# Reading the interface of a minibinder for Death on curing protein

The target is Death on curing protein from Salinicoccus, possibly a single domain of it.

Target sequence: MKYLSEQEIIKINRYVIHKYSPSEPVGVIHSTALNMIVETPKQNVFGKELYPGVIEKSAFIFKSIIQKHVFINGNKRTAFLALNMFLNMNGYKLNVDKVEAVSFTVKVATESLTDKEINTWIGTHTEKMI

Starting binder: DDEDDEDDEELDEEELQGMLKILKKLEEIFKYMDGDGDGDDDDSDSDITLEELKELVKSSGFMKKYLRNQYRYYKRKQQ

The two are predicted to dock like this:
């Protein structure tokens, strides 16, 4: 299992802001949340993985960047790219059109979706690359 | 040796153009996520160029790997 670092997620955020909204401020608001996003997917509790698969780990990373408001700006864009990169690092591809990607990402930000709903959506749109 | 360093030596134009297309598609998605939501504002002034892609892959190994893997997958699926 390959994981994103805090610095990689920060670089993703800088990229999406500097490229697509360069007048917006860049920065981490909640550094503790960012640390938890990187570390929590690695955790075992009572000898069991807290998030036992690539889909569950990717869903946690995706929703947490959005809902914990890790960055001043670009949380949705950062979360979506981080999701794609995490899946890709682990041999998967998210295959979703732009309308569906935007619609679901906004839902994660604005609605109280369950972990099951997010896991199902990612799983439905994920395919094995290798 | 480091198989990831081989890309600097190749300078494969086809691969770079394919990676550029993949990144441009991501940029279309990003315009609608944090923008005004209508998506009719033309921020295409910020469209990524080939030179910007080259700088990105030089400065960010994980972005290079991501885009290269996506291009290689797309190329295989065409067959």
């Amino acid at each position: 299992m390959k994981y994103l670092s805090e610095q990689e997620i920060i670089k993703i955020n800088r990229y999406v802001i500097h490229k697509y909204s360069p007048s917006e401020p860049v920065g981490v608001i909640h550094s503790t949340a960012l640390n938890m996003i990187v570390e929590t997917p690695k955790q075992n509790v009572f000898g069991k993985e807290l998030y036992p698969g690539v889909i569950e780990k990717s869903a946690f990373i995706f929703k947490s960047i959005i809902q914990k408001h890790v960055f001043i700006n670009g949380n949705k864009r950062t979360a979506f790219l981080a999701l794609n990169m995490f899946l890709n690092m682990n041999g998967y591809k998210l295959n979703v059109d732009k309308v569906e990607a935007v619609s679901f990402t906004v839902k994660v930000a604005t609605e109280s979706l369950t972990d099951k709903e997010i896991n199902t959506w990612i799983g439905t749109h994920t395919e094995k690359m290798i | 040796d480091d198989e990831d360093d081989e890309d600097d030596e190749e300078l494969d134009e086809e691969e770079l153009q394919g990676m550029l297309k993949i990144l441009k598609k991501l940029e279309e998605i990003f315009k609608y996520m944090d923008g005004d939501g209508d998506g009719d504002d033309d921020d295409s002034d910020s469209d990524i160029t080939l030179e910007e892609l080259k700088e990105l892959v030089k400065s960010s190994g994980f972005m290079k790997k991501y885009l290269r893997n996506q291009y290689r997958y797309y190329k295989r699926k065409q067959q």

Every judgment of binding here comes from scoring a predicted structure, so structures and outcomes alike are computed, not measured.

## Helix 3 and the loop after helix 1

The first variant changes binder Ser59 to Ile in helix 2, and Asn69 to Tyr and Lys77 to Asn in helix 3. Ser59 has no lasting contact, Asn69 hydrogen-bonds to target Asn88, and Lys77 grazes target Glu127. In silico, the variant underperforms the reference, meaning the best design so far, which stays in place until a variant surpasses it. The binder cannot be placed reliably, so contacts offer no explanation.

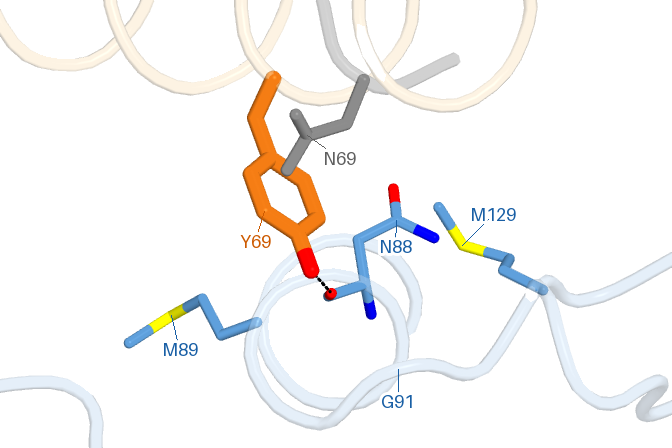
Asn69 to Tyr is shown near target Asn88 and Met129, with the old side chain gray, the new one orange and target residues blue. Here and below, any dashes link polar atoms that lie close in one sampled model; the description keeps to bonds found in a majority of the models.

Next come Ile48 to Tyr, Met63 to Val and Tyr66 to Asn. Loop residue Ile48 brushes target Tyr15 and Lys19, while in helix 3 Met63 rests on target Met85 and Tyr66 covers target Asn84, Met85 and Asn88. The calculation disfavors the set. No dependable binding geometry emerges, though shrinking two packing side chains plausibly costs hydrophobic burial.

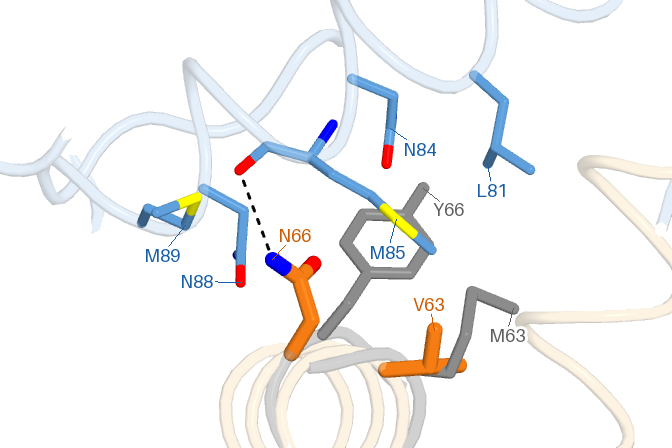
Tyr66 to Asn and Met63 to Val appear beside target Asn84, Met85 and Asn88.

Met33 to Phe is paired with Arg76 to Lys. Met33, just past helix 1, lies against target Arg77, Phe80, Val102 and Thr105, and binder Arg76 skims target Met129. The pair is predicted to be harmless, with no gain. Phe33 keeps those partners and adds target Lys76, but binder Asp34 loses its salt bridge to that lysine, so the effects may cancel.

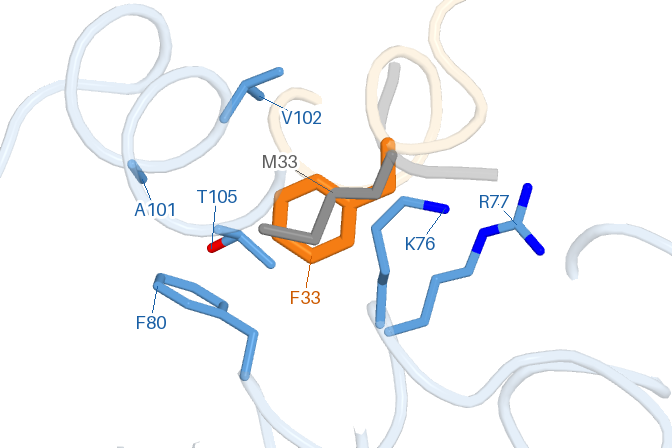
Met33 to Phe is drawn among target Lys76, Arg77, Phe80 and Val102.

## The hydrophobic patch around target Met85

Another variant combines Asp40 to Lys, Phe62 to Leu and Met63 to Phe. Asp40 is a loop residue without a regular partner, Phe62 contacts target Glu8, Lys11, Ile12 and Met85, and Met63 reaches only that methionine. This variant is predicted to strengthen binding and becomes the reference.

Leu62 fits against target Leu4, Glu8, Ile12 and Met85, while Phe63 spreads over target Ile12, Tyr15, Leu81 and Met85. Lys40 remains unengaged. Fuller coverage of this largely nonpolar patch is the likely benefit, although no replacement is tested alone.

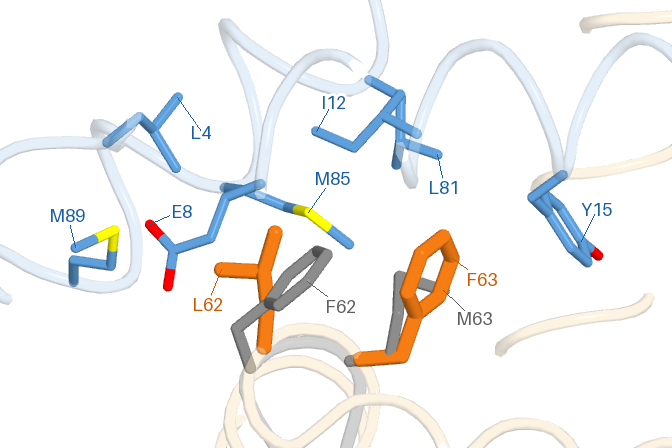
Phe62 to Leu and Met63 to Phe face target Leu4, Ile12, Tyr15, Leu81 and Met85.

On that background, Glu27 to Lys accompanies Phe63 to Trp. Glu27, in helix 1, hydrogen-bonds to target Tyr15 and Tyr20, and Phe63 occupies the patch just described. The calculation has no real preference. Lys27 gives up the hydrogen bonds but still leans on target Tyr20, and Trp63 retains target Tyr15, Leu81 and Met85. Preserved packing may be enough at both sites.

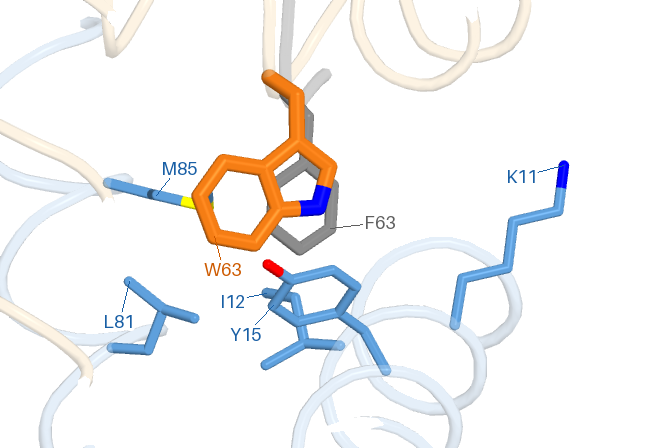
Phe63 to Trp is shown with target Tyr15, Leu81 and Met85.

Leu62 to Arg and Tyr66 to Ile alter two neighbors of target Met85. The leucine also touches target Leu4, Glu8 and Ile12, and the tyrosine target Asn84 and Asn88. The result is far inferior by the score. Arg62 forms a salt bridge with target Glu8 but leaves target Leu4, Ile12 and Met85, while Ile66 trades target Asn84 for Met89. A new charge pair probably cannot repay the lost packing, since charged groups must shed water to meet.

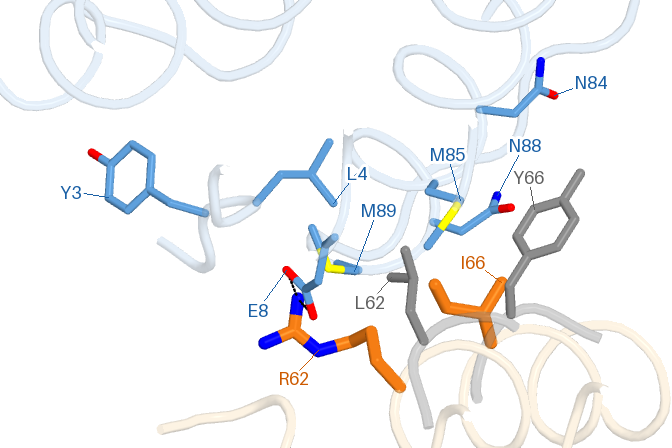
Leu62 to Arg and Tyr66 to Ile appear with target Leu4, Glu8, Met85 and Met89.

## Around target Tyr20

Glu27 to Asp comes with Asp43 to Tyr. Glu27 bonds to target Tyr15 and Tyr20, whereas loop residue Asp43 has no consistent contact. The pair outperforms the reference in silico, and both are carried forward. The shorter Asp27 keeps its hydrogen bond and packing with target Tyr20, which Tyr43 just reaches. Binder Phe30 gains a backbone hydrogen bond with target Arg77, but other contacts disappear, leaving the cause unclear.

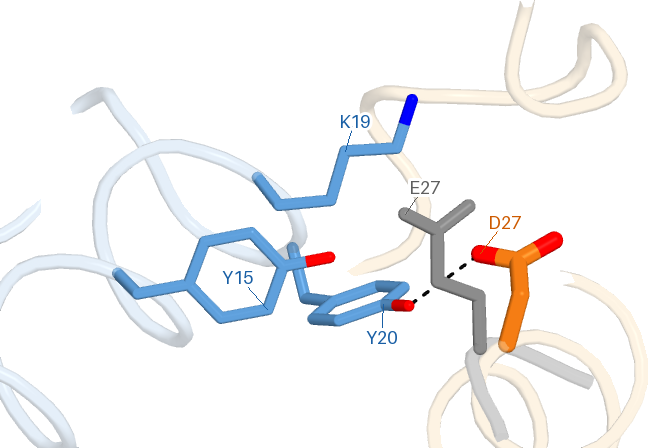
Glu27 to Asp is drawn beside target Tyr15, Lys19 and Tyr20.

The next variant carries Phe30 to Tyr, Glu52 to Tyr and Phe63 to Trp. Phe30 nestles among target Tyr20, Arg77, Phe80 and Leu81; Glu52, in helix 2, pairs with target Lys19; and Phe63 meets target Tyr15, Leu81 and Met85. Predicted binding is essentially unchanged. The new rings at 30 and 63 keep the same partners. Tyr52 lies along target Lys19 and hydrogen-bonds to target Tyr15, perhaps making up for the missing salt bridge.

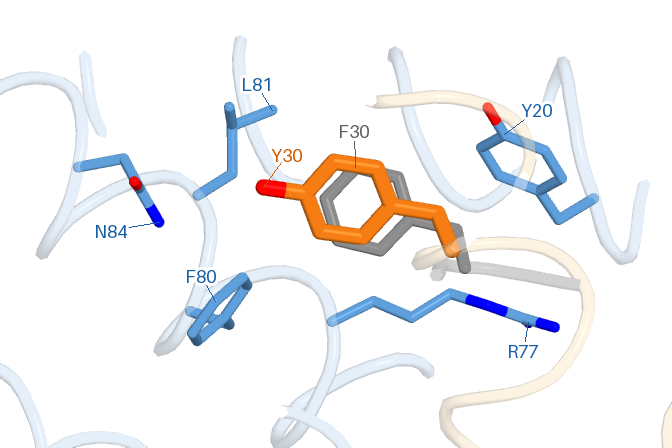
Phe30 to Tyr sits among target Tyr20, Arg77, Phe80 and Leu81.

## The target's strands and the face of binder helix 1

Tyr73 to Val and Tyr74 to Phe lie late in helix 3. Tyr73 rests on target Lys93, Glu127 and Met129 and hydrogen-bonds to the glutamate, while Tyr74 bonds to the lysine. Together they are predicted to weaken binding. Val73 hardly reaches the target and Phe74 has no persistent contact, suggesting that these strands call for both reach and a polar tip.

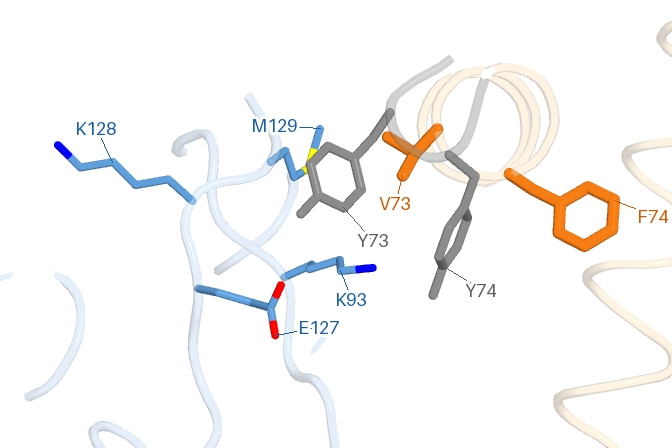
Tyr73 to Val and Tyr74 to Phe are shown opposite target Lys93, Glu127 and Met129.

Asp27 to Phe and Asp36 to Leu replace acids that hydrogen-bond to target Tyr20 and Asn75, respectively. By the score, this variant is about level with the reference. Phe27 spans target Tyr15, Val16, Lys19 and Tyr20, while Leu36 disengages and binder Phe30 loses its backbone bond with target Arg77. Added packing may balance the lost polar contacts.

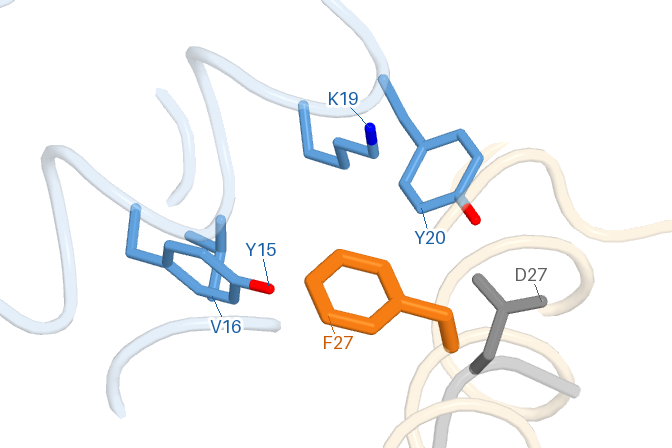
Asp27 to Phe appears against target Tyr15, Val16, Lys19 and Tyr20.

Ile29 to Val is tested with Gln70 to Met. Ile29 touches target Phe80, Lys98 and Ala101, and Gln70 lies against target Lys93. The calculation neither favors nor disfavors them. Val29, one carbon smaller, loses only target Ala101, and Met70 keeps the lysine contact. Binder Lys77 loses its salt bridge with target Glu127, apparently at little cost.

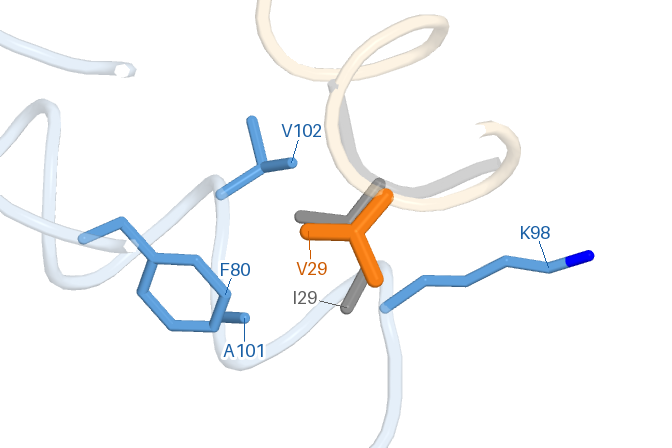
Ile29 to Val is drawn with target Phe80, Lys98 and Ala101.

Leu26 to Tyr, Asp27 to Tyr and Leu56 to Gly follow. Leu26 lightly touches target Leu81, Asp27 bonds to target Tyr20, and Leu56 rests on target Tyr15. The combination is predicted to be very harmful.

Tyr26 gains packing on target Phe80 and Leu81 and a hydrogen bond to target Asn84, Tyr27 keeps only its packing, and Gly56 loses contact. Because position 27 has accepted a ring, suspicion falls on the other two. Glycine removes a hydrophobic contact and may loosen helix 2, and Tyr26 may crowd the interface.

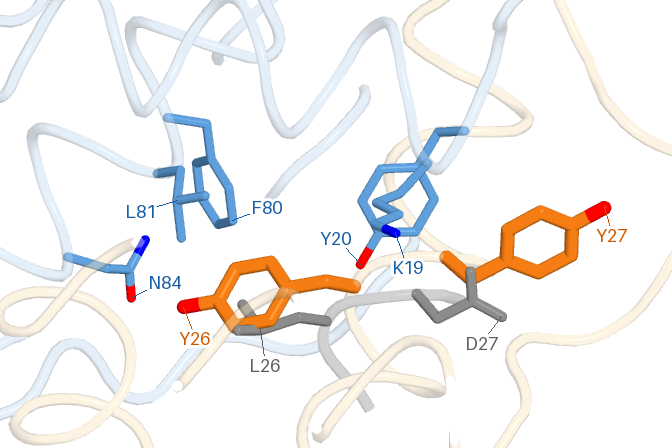
Leu26 to Tyr and Asp27 to Tyr lie near target Tyr20, Phe80, Leu81 and Asn84.

Tyr32 to Ala joins Tyr73 to His. Tyr32 contacts target Lys98, and Tyr73 lies across target Lys93, Glu127 and Met129. Superior by the score, this variant becomes the reference.

Ala32 still touches target Lys98, so the ring seems dispensable. His73 keeps the hydrogen bond to target Glu127 and adds one to the backbone of target Ile130, against which binder Arg76 now settles. With two ring nitrogens, histidine may suit this polar edge, though its effect is not separated from that of Ala32.

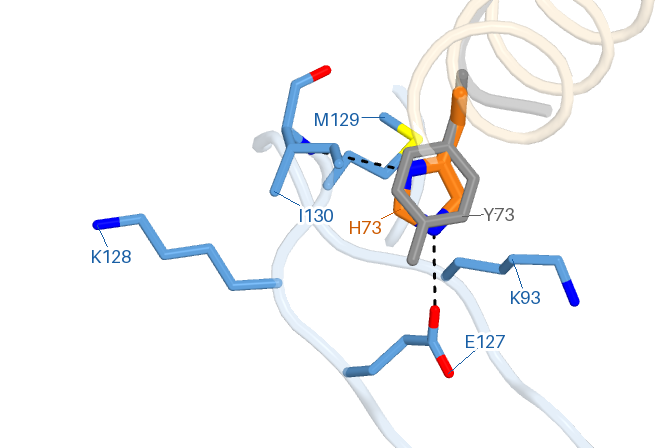
Tyr73 to His is shown with target Lys93, Glu127, Met129 and Ile130.

## The long loop and the length of helix 3

Asp34 to Asn, Tyr66 to Phe and Asn69 to Arg are made together. Asp34 has a backbone hydrogen bond with target Lys76, Tyr66 covers target Asn84, Met85 and Asn88, and Asn69 bonds to the last of these. Performance in silico is about the same. Asn34 loses its bond, Phe66 adds target Leu81, and Arg69 lies on target Asn88 and Met89, near the like charge of target Lys2. Extra packing may offset the polar penalties.

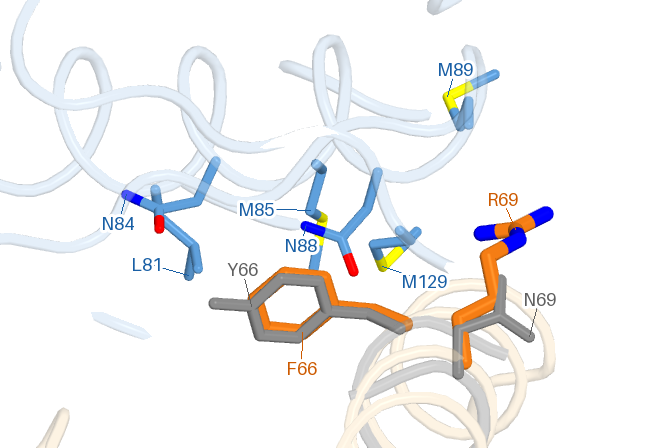
Tyr66 to Phe and Asn69 to Arg appear beside target Leu81, Met85, Asn88 and Met89.

Another variant makes Ile48 to Gln, His73 to Tyr and Arg76 to Phe. Ile48 leans on target Lys19, and both His73 and Arg76 hydrogen-bond to the backbone of target Ile130. It is disfavored by the calculation. Both backbone bonds vanish, although Tyr73 and Phe76 still pack, and Gln48 makes only glancing contacts. This supports a role for bonding to the target's chain end, but the loss at 48 could also matter.

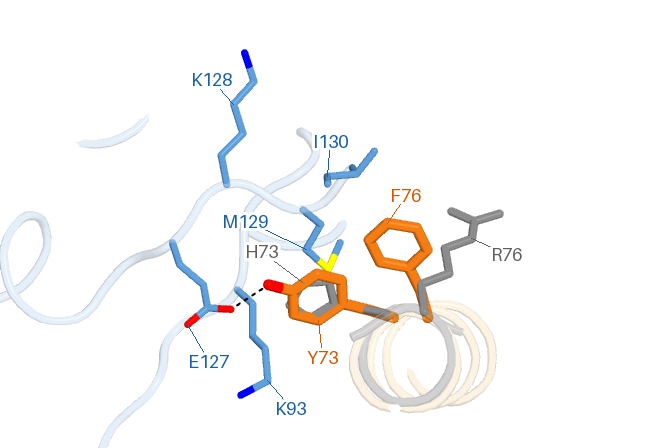
His73 to Tyr and Arg76 to Phe face target Glu127, Met129 and Ile130.

Asp34 to Asn and Tyr66 to Phe now return as a pair, altering the residues that meet target Lys76 and the surface around target Met85. They are predicted to be harmless but bring no advantage. Phe66 again adds target Leu81, while binder positions 34 and 35 lose their backbone bonds with target Lys76. The ring at 66 seems to matter more than its hydroxyl.

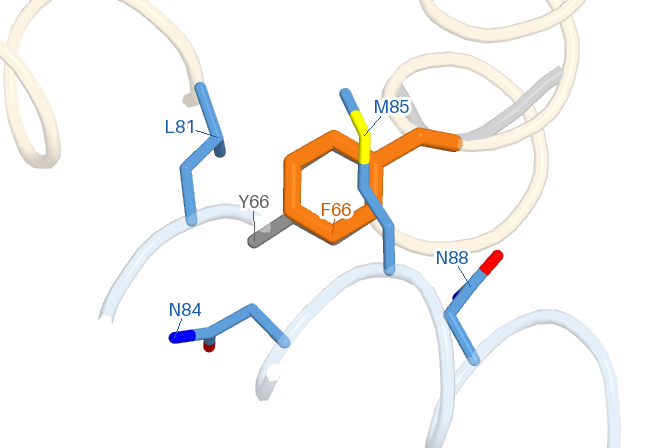
Tyr66 to Phe is drawn against target Leu81, Asn84, Met85 and Asn88.

Ser59 to Lys is combined with Asn69 to Arg. Ser59 has no stable partner, and Asn69 bonds to target Asn88. The calculation finds little difference from the reference. Lys59 stays free, while Arg69 preserves the hydrogen bond and reaches target Met129, so it probably does much the same job as asparagine.

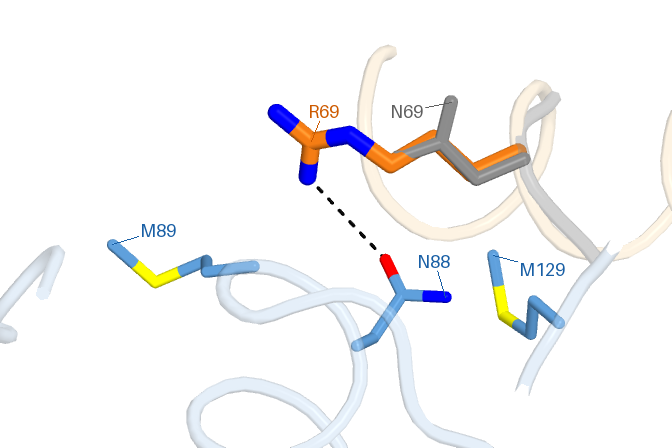
Asn69 to Arg is shown near target Asn88, Met89 and Met129.

Glu9 to Ala and Lys25 to Gln accompany Tyr66 to Phe. Of the old residues, only Tyr66 steadily engages the target, at Asn84, Met85 and Asn88. Binding is predicted to be much as before. Phe66 once more picks up target Leu81 as binder Leu26 lets go of it, which may simply redistribute the packing.

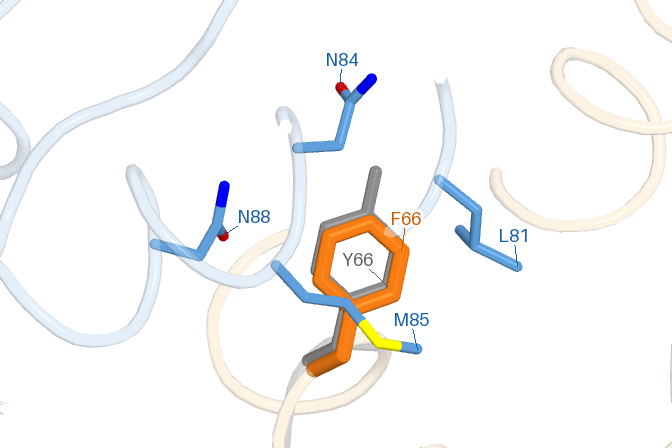
Tyr66 to Phe appears with target Leu81, Asn84, Met85 and Asn88.

Asp34 to Asn is paired with Lys64 to Arg. Asp34 has its backbone bond with target Lys76, and Lys64 lacks a regular contact. The variant is neither superior nor inferior by the score. Asn34 only brushes target Arg77, Arg64 finds no partner, and backbone bonds at binder positions 33 to 35 disappear, suggesting that these loop bonds contribute little.

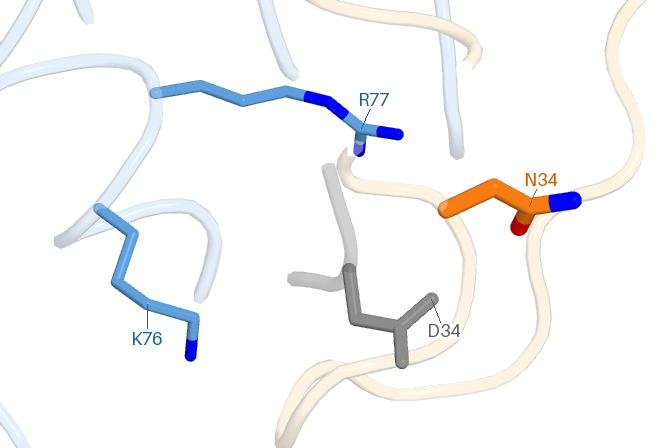
Asp34 to Asn is drawn beside target Lys76 and Arg77.

## The interface as a whole

The best design is the reference established by Tyr32 to Ala and Tyr73 to His. It also carries Glu27 to Asp, Asp40 to Lys, Asp43 to Tyr, Phe62 to Leu and Met63 to Phe. It far outperforms the start in silico, and its interface is predicted with confidence.

Its sequence: DDEDDEDDEELDEEELQGMLKILKKLDEIFKAMDGDGDGKDDYSDSDITLEELKELVKSSGLFKKYLRNQYRHYKRKQQ

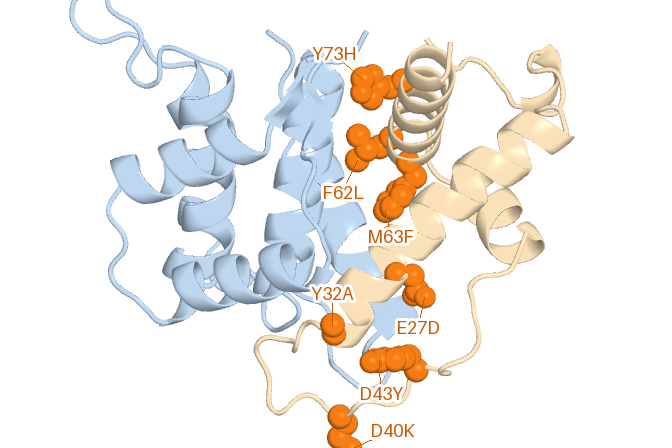
The whole complex is shown with the target pale blue, the binder pale orange and side chains that differ from the start as orange spheres.

The predictions favor a helix 3 that covers the patch around target Met85 with hydrophobic side chains: leucine at binder position 62, Phe or Trp at 63, and Tyr or Phe at 66. Farther along they favor hydrogen-bond donors, with His73 reaching target Glu127 and both His73 and Arg76 reaching the backbone of target Ile130. Either Asn or Arg serves at 69.

Around helix 1, the favored designs cover target Phe80 and its neighbors with a branched aliphatic residue at 29, an aromatic ring at 30, and Met or Phe at 33. Alanine suffices at 32, and position 27 accepts varied side chains that stay against target Tyr20. Binder Ile48 and Leu56 supply packing on target Lys19 and Tyr15, respectively.

The calculation disfavors combinations that put a charge at 62, remove the ring at 66, shrink 73 to valine, give up the bonds to target Ile130, or bring glycine to 56 alongside tyrosines at 26 and 27. Each warning comes from grouped replacements, but together they suggest that a new salt bridge or hydrogen bond is a poor trade for established hydrophobic packing on this target.